# Side-chain replacements in a minibinder against a winged helix-turn-helix regulator

The target was a winged helix-turn-helix transcriptional regulator from Haloferacales.

Target sequence: MLEPRQLNEADREILDELHEGRASPSYLSEQTGVEQTYINQRLRRLDEHGHVDNLARGLWELVDDPRDADGAGDEDDVEELKRHVRAAGEAIEEQDVDALRRHVRAAYEVISDE

Starting binder sequence: SNLPSSAELKEIIKEELRILWNVIPNMTEGELKQPAMRRRLFSMLRVLMDLIDQRREAIREERRRAAAAANQ

Here is the predicted structure of the unmutated complex.
Amino acid sequence: MLEPRQLNEADREILDELHEGRASPSYLSEQTGVEQTYINQRLRRLDEHGHVDNLARGLWELVDDPRDADGAGDEDDVEELKRHVRAAGEAIEEQDVDALRRHVRAAYEVISDE
Amino acid sequence: SNLPSSAELKEIIKEELRILWNVIPNMTEGELKQPAMRRRLFSMLRVLMDLIDQRREAIREERRRAAAAANQ
Repeated sequence: MLEPRQLNEADREILDELHEGRASPSYLSEQTGVEQTYINQRLRRLDEHGHVDNLARGLWELVDDPRDADGAGDEDDVEELKRHVRAAGEAIEEQDVDALRRHVRAAYEVISDE
Repeated sequence: SNLPSSAELKEIIKEELRILWNVIPNMTEGELKQPAMRRRLFSMLRVLMDLIDQRREAIREERRRAAAAANQ
């Protein structure tokens, strides 16, 4: 499985397009501006690591975005929690009690809904 | 080993947030202006950030182990 930092710009653009739906290499080339031969190379690497799947000749589907892997919900919660904790800190600096309550409650709801 | 799992860290973070939540509901604007209260709140937030960072690392380690096992 690839780490997010092992993805180059082309990989990220391919994954972003596949979030919108299944796509051919020619469609991906058109949308990203990346040469189709290179698109195919990146798709094969992503496929090799289980991130995309070739459903038929020339049709690719997103399976597992390495930026959003199976633990992505847990890591998304981490970043969402951190956003609310940071906002709580800002509310303390601004002396905004209502914002402080909102962000602490939001953080609790995020961790509790897992 | 003695390091908490991601699931254990989740429960610790929930408890720390519950404690923080019990401090805030009765807090007035005047109390939030007090330096001692702000220091207490920032200290609690620092503990939370450290625990959240620890949980992130635990999740990543558990995911790497699962991925390695699947490739065996």

Nothing was measured experimentally; all structures and binding effects are computational predictions.

## Trial 1: R38F + F42N + D53S + I59V

All four replacements lay in binder helix 3. In the starting design, which served as the first baseline, R38 rested against target I92, F42 covered target G89, I92 and E93, D53 formed a salt bridge with target K82, and I59 met target D74.

The predicted interface was plausibly as stable as before, and the baseline was kept. F38 lay against target I92 and E93, while the smaller N42, S53 and V59 made only marginal contact. Gains elsewhere, including a salt bridge from binder R63 to target D74, may have offset the losses.

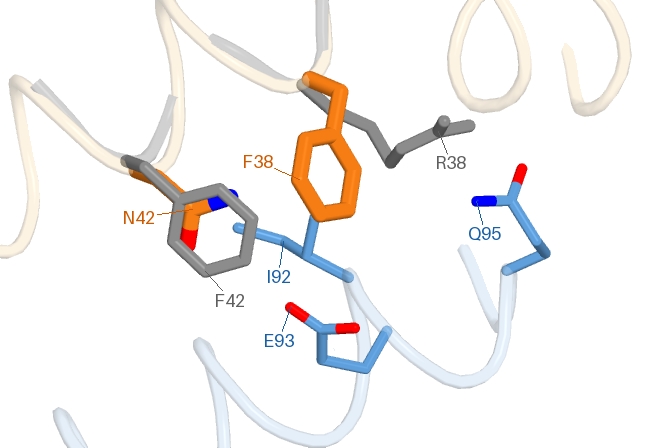
F42N and R38F, with old side chains in gray, new ones in orange, and target I92, E93 and Q95 in blue. Each close-up shows one of several predicted models, with close polar atoms joined by dashes; the text goes by what most predictions agree on, which may be fewer bonds.

## Trial 2: R56I

Binder R56, in helix 3, touched target V78 and paired with target E79, but also sat near the like charge of target K82.

The modeled complex suggested that R56I tightened binding, and it entered the baseline. I56 kept the contact with V78, which binder R55 now shared. Relief of the repulsion, with a hydrophobic side chain facing the valine, probably outweighed the lost salt bridge.

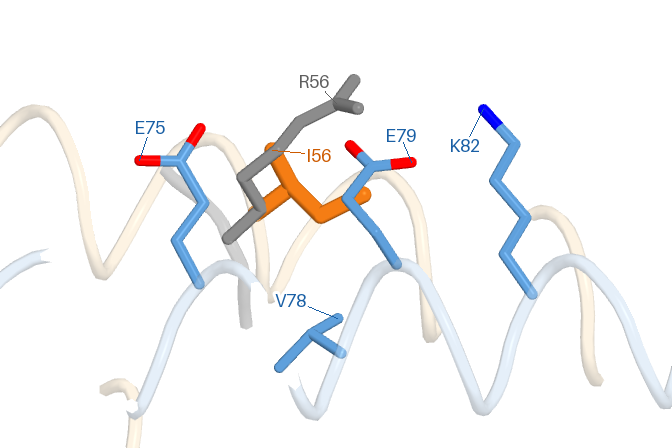
R56I beside target E75, V78, E79 and K82.

## Trial 3: R60K

One turn farther along helix 3, binder R60 formed a salt bridge with target E75.

Following R60K, the complex was predicted to be less stable, so arginine stayed. K60 found no lasting partner, and binder I59 lost its packing against target D74, E75 and V78. Because the charge was unchanged, arginine's longer reach and broad hydrogen-bonding group seemed to matter.

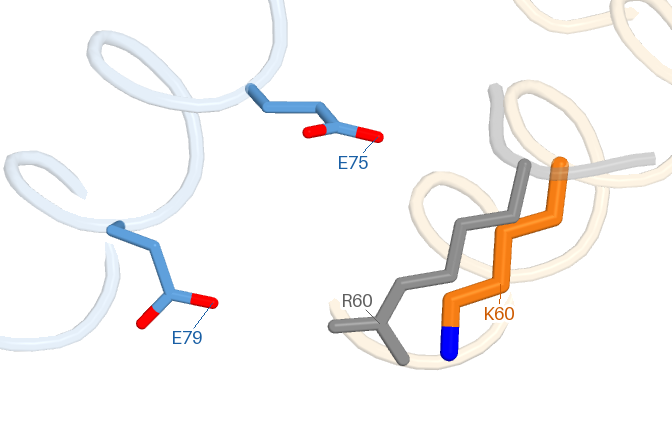
R60K with target E75 and E79.

## Trial 4: N26W

Binder N26, in the loop after helix 1, had no consistent contact with the target.

N26W probably left the modeled binder holding the target just as tightly, and it was not adopted. W26 also failed to engage, so its large ring presumably had no target surface to bury.

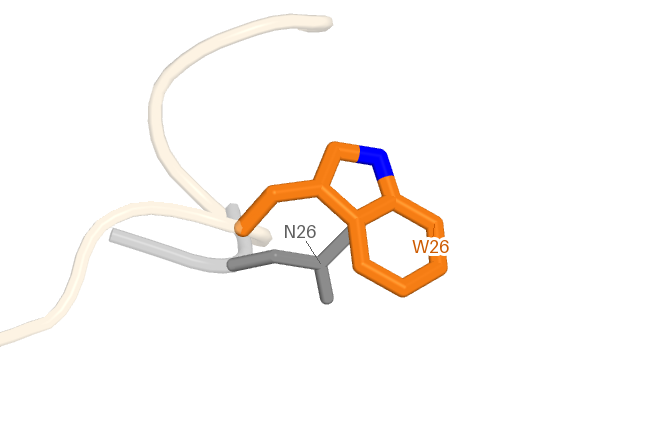
N26W, with no target residue near enough to be drawn.

## Trial 5: R63A

Binder R63, late in helix 3, lay against target G71, hydrogen-bonded to its backbone and formed a salt bridge with target E75.

The computed interface after R63A was plausibly less stable, and the baseline stood. A63 was out of steady contact, although binder L45 gained packing against target V85. The likely cost was the loss of polar interactions that a methyl group cannot supply.

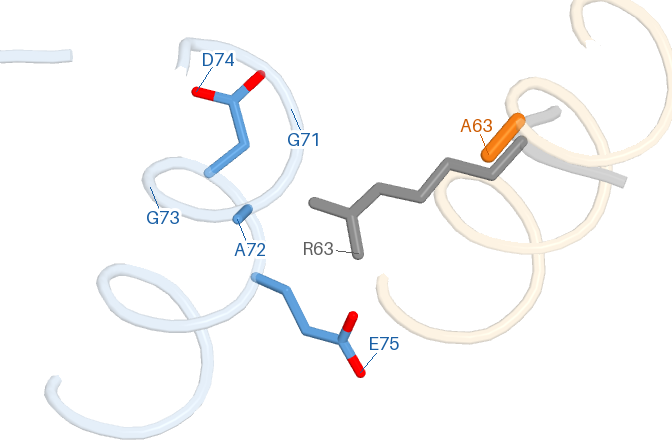
R63A alongside the target stretch from G71 to E75.

## Trial 6: I13K + L41F + L45I + R63S

In binder helix 1, I13 contacted target I111. In helix 3, L41 met target I92, L45 met target A88 and I92, and R63 held target G71 and E75.

Modeling suggested that these replacements greatly loosened binding, and they were discarded. The variant could not be placed reliably, leaving its contacts unknown. A charge at a hydrophobic contact, altered shapes around target I92 and the missing arginine were all possible causes, which this trial could not separate.

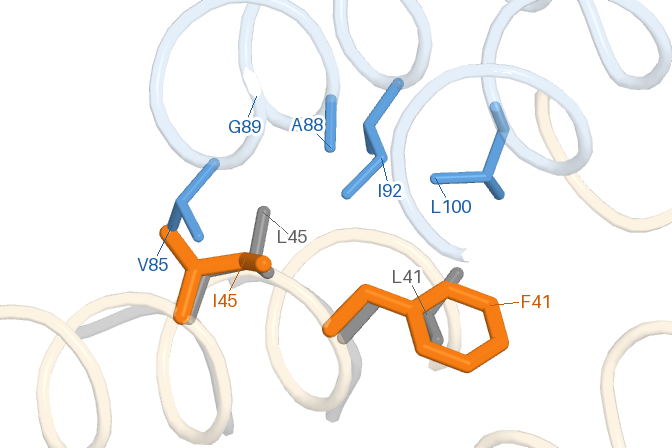
L45I and L41F among target V85, A88, G89, I92 and L100.

## Trial 7: R63Y

Tyrosine was next placed at binder position 63, where arginine engaged the backbone of target G71 and the carboxylate of target E75.

Following R63Y, the computed complex was less stable, and R63 was retained. Y63 only grazed G71 and could form no salt bridge. Since both a small and a large neutral residue fell short, the position appeared to depend on arginine's charge and hydrogen bonding more than on bulk.

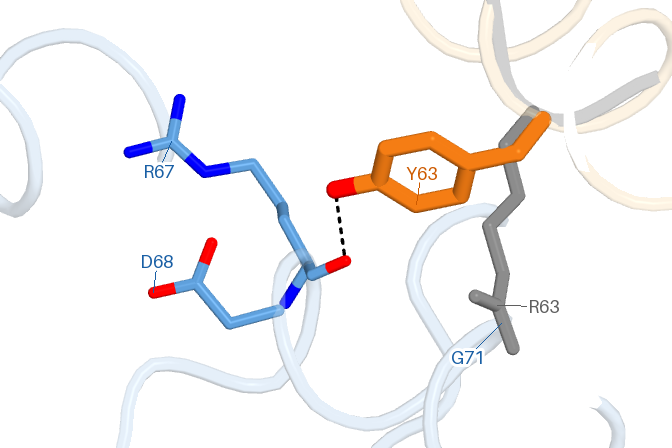
R63Y with target R67, D68 and G71.

## Trial 8: I59N

Binder I59, in helix 3, lay across target D74, E75 and V78.

I59N probably weakened binding, according to the prediction, and was set aside. N59 merely brushed V78, and binder R63 lost its hydrogen bond to target G71, though contacts appeared elsewhere with target R86 and Y108. Despite its acidic neighbors, this site seemed to prefer nonpolar packing, consistent with the tolerance of valine within the first trial's combination.

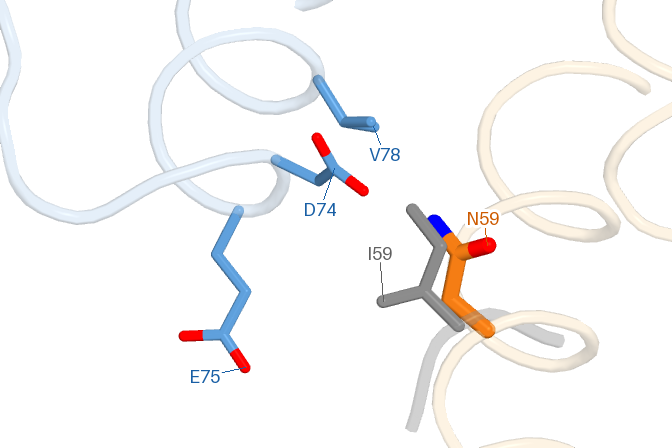
I59N facing target D74, E75 and V78.

## Trial 9: L48F

Binder L48, in helix 3, made only glancing contact with target V85.

The predicted interface after L48F was plausibly less stable, so leucine remained. No dependable arrangement of the complex emerged, and contacts therefore could not explain the result. The rigid ring may have crowded the interface or the binder's own helices.

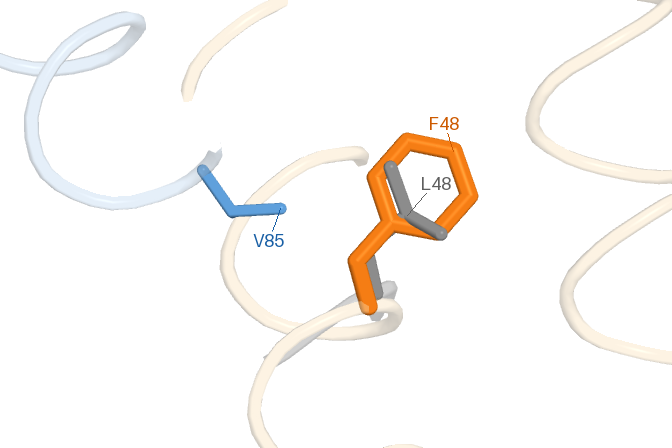
L48F near target V85.

## Trial 10: K10R

Binder K10, in helix 1, leaned on target I111 and hydrogen-bonded to the backbone of target E114.

The modeled complex suggested that K10R left binding essentially unchanged, and lysine was kept. R10 stayed against I111, hydrogen-bonded to its backbone and formed a salt bridge with E114, while binder I59 lost contact with target D74 and E75. Either long, positive side chain apparently suited this acidic end of the target.

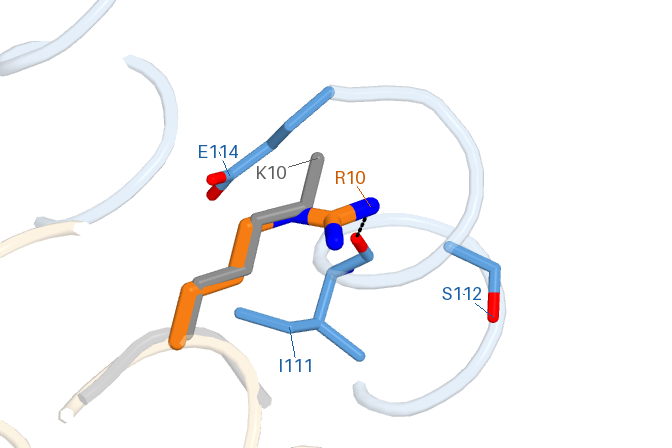
K10R beside target I111, S112 and E114.

## Trial 11: L20S + L48F + R60E + R63Q

Binder L20, in helix 1, packed against target V104. In helix 3, L48 skimmed target V85, R60 and R63 both paired with target E75, and R63 also held target G71.

Following these replacements, the complex was predicted to be far less stable, and none was kept. The model gave no trustworthy placement. L48F had already been unfavorable alone, and the others could have added to the damage by removing nonpolar surface, turning a negative charge toward E75 and neutralizing position 63.

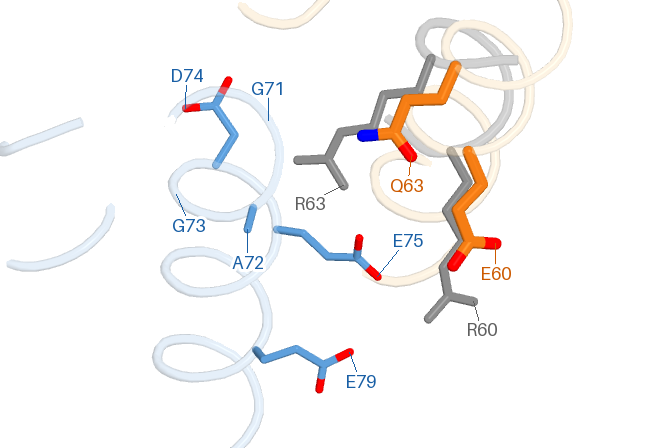
R63Q and R60E with target G71 through E75, and E79.

## Trial 12: I24E + R38L + R55K + R63Q

Binder I24, in helix 1, nestled among target L100, R101 and V104. In helix 3, R38 touched target I92, R55 met target V78 and paired with target E114, and R63 engaged target G71 and E75.

This combination was expected to leave the binder attached much less tightly, and it was dropped. Its position on the target was too uncertain to assign contacts. Burying a carboxylate at position 24 and losing R63 were plausible liabilities, but no single replacement could be blamed.

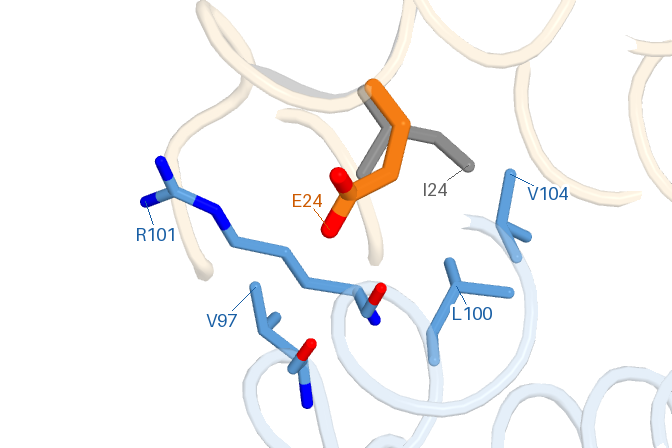
I24E amid target V97, L100, R101 and V104.

## Trial 13: I52L

Binder I52, midway along helix 3, contacted target L81, K82 and V85.

The predicted interface after I52L was plausibly much more stable, and the variant became the baseline. L52 sat against target V78, L81 and K82. Binder L45 regained target V85 and binder I56 reached target E79, although binder W21 lost target R101. Leucine matches isoleucine in size but branches farther from the backbone, which may have improved the fit between helices. Its greater helix propensity may also have helped.

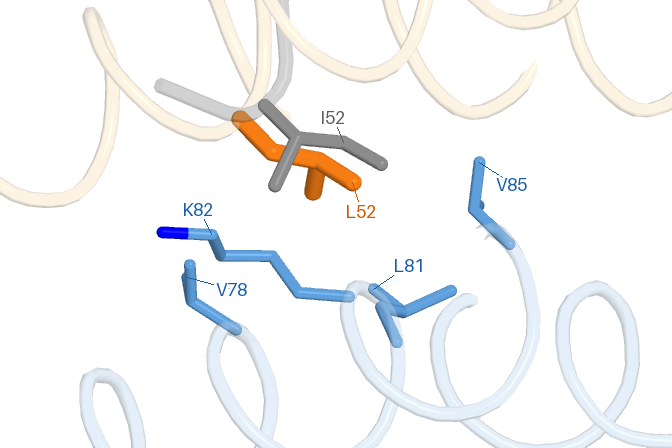
I52L against target V78, L81, K82 and V85.

## Trial 14: R18M + M27L + K33R + F42M

Binder R18 in helix 1 and K33 in helix 2 lightly touched target Y108 and Q95, respectively. The backbone of binder loop residue M27 hydrogen-bonded to target R101, and binder F42 in helix 3 covered target G89, I92 and E93.

The modeled complex suggested tighter binding, and all four were carried forward. L27 packed against target V97 and M42 against target G89 and I92, while M18 and R33 remained peripheral. Better nonpolar fit was a reasonable explanation, though the credit belonged to the set as a whole.

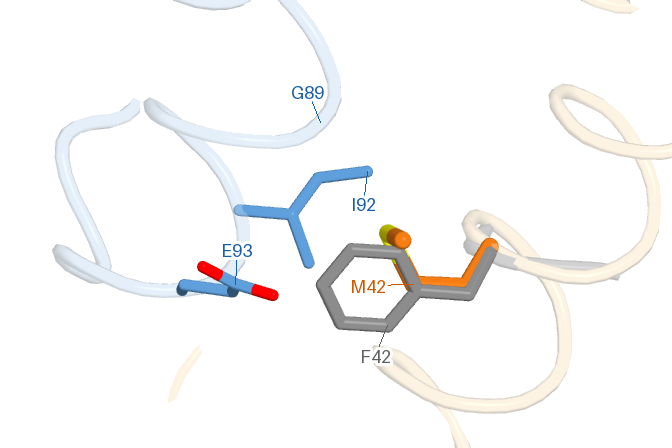
F42M over target G89, I92 and E93.

## Trial 15: P25K

Binder P25, at the end of helix 1, hydrogen-bonded through its backbone to target R101.

Following P25K, the complex was computed to be more stable, and the replacement joined the baseline. K25 scarcely reached R101, but binder W21 recovered its packing there. Meanwhile, binder K10 lost its salt bridge to target E114, and binder L17 lost target I111. Lysine's own contacts did not explain the gain; removing proline may have let the helix end settle more favorably.

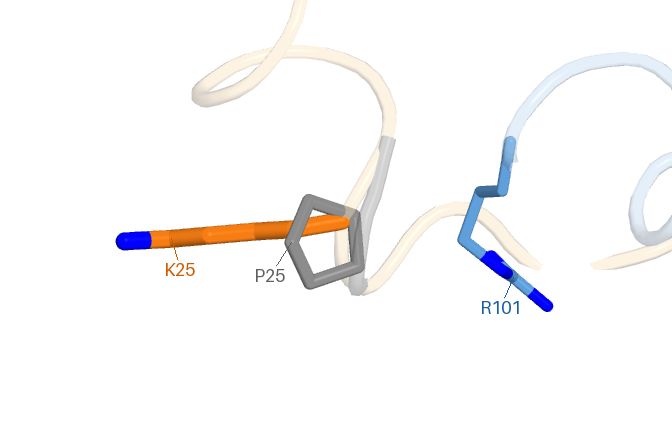
P25K next to target R101.

## Trial 16: R33M

Binder R33, in helix 2, made only slight contact with target Q95.

R33M probably left predicted binding just as tight, and the baseline was unchanged. M33 was similarly marginal to Q95, suggesting that charge mattered little here.

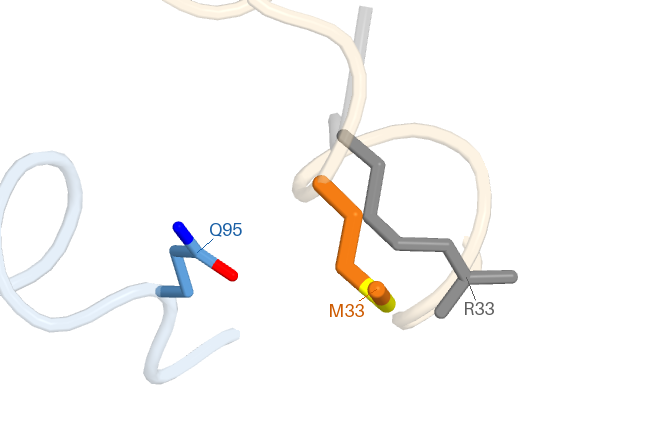
R33M near target Q95.

## The resulting design

The best design carried R18M + P25K + M27L + K33R + F42M + I52L + R56I and was predicted to bind far better than the starting binder.

Final binder sequence: SNLPSSAELKEIIKEELMILWNVIKNLTEGELRQPAMRRRLMSMLRVLMDLLDQRIEAIREERRRAAAAANQ

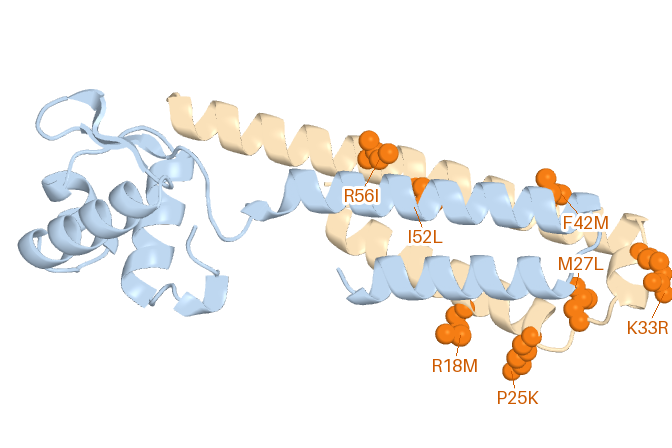
The final complex, with the target in pale blue, the binder in pale orange and side chains differing from the start as orange spheres.

## What the predictions favored

The predictions favored an extended hydrophobic face against the target's helices. From binder helix 1, I13, L17, L20, W21 and I24 covered target L100, R101, V104, A107, Y108 and I111, while binder L27 and L32 met target V97. From helix 3, L41, M42, L45, M49, L52 and I56 followed the target from I92 to V78. Many of these positions were never varied alone. The clearest preferences were for leucine over isoleucine at 52 and for isoleucine over arginine at 56, near target K82.

At the acidic patch around target E75, the models favored arginine at binder positions 60 and 63, with a nonpolar side chain at 59. Lysine was preferred to proline at 25, position 10 accepted lysine or arginine, and the single replacements at 26 and 33 made little difference.

The predictions argued against lysine at 60, neutral residues at 63, asparagine at 59 and phenylalanine at 48. Polar or charged residues at 13, 20 and 24 also looked best avoided, although that evidence came only from combinations that removed R63 as well.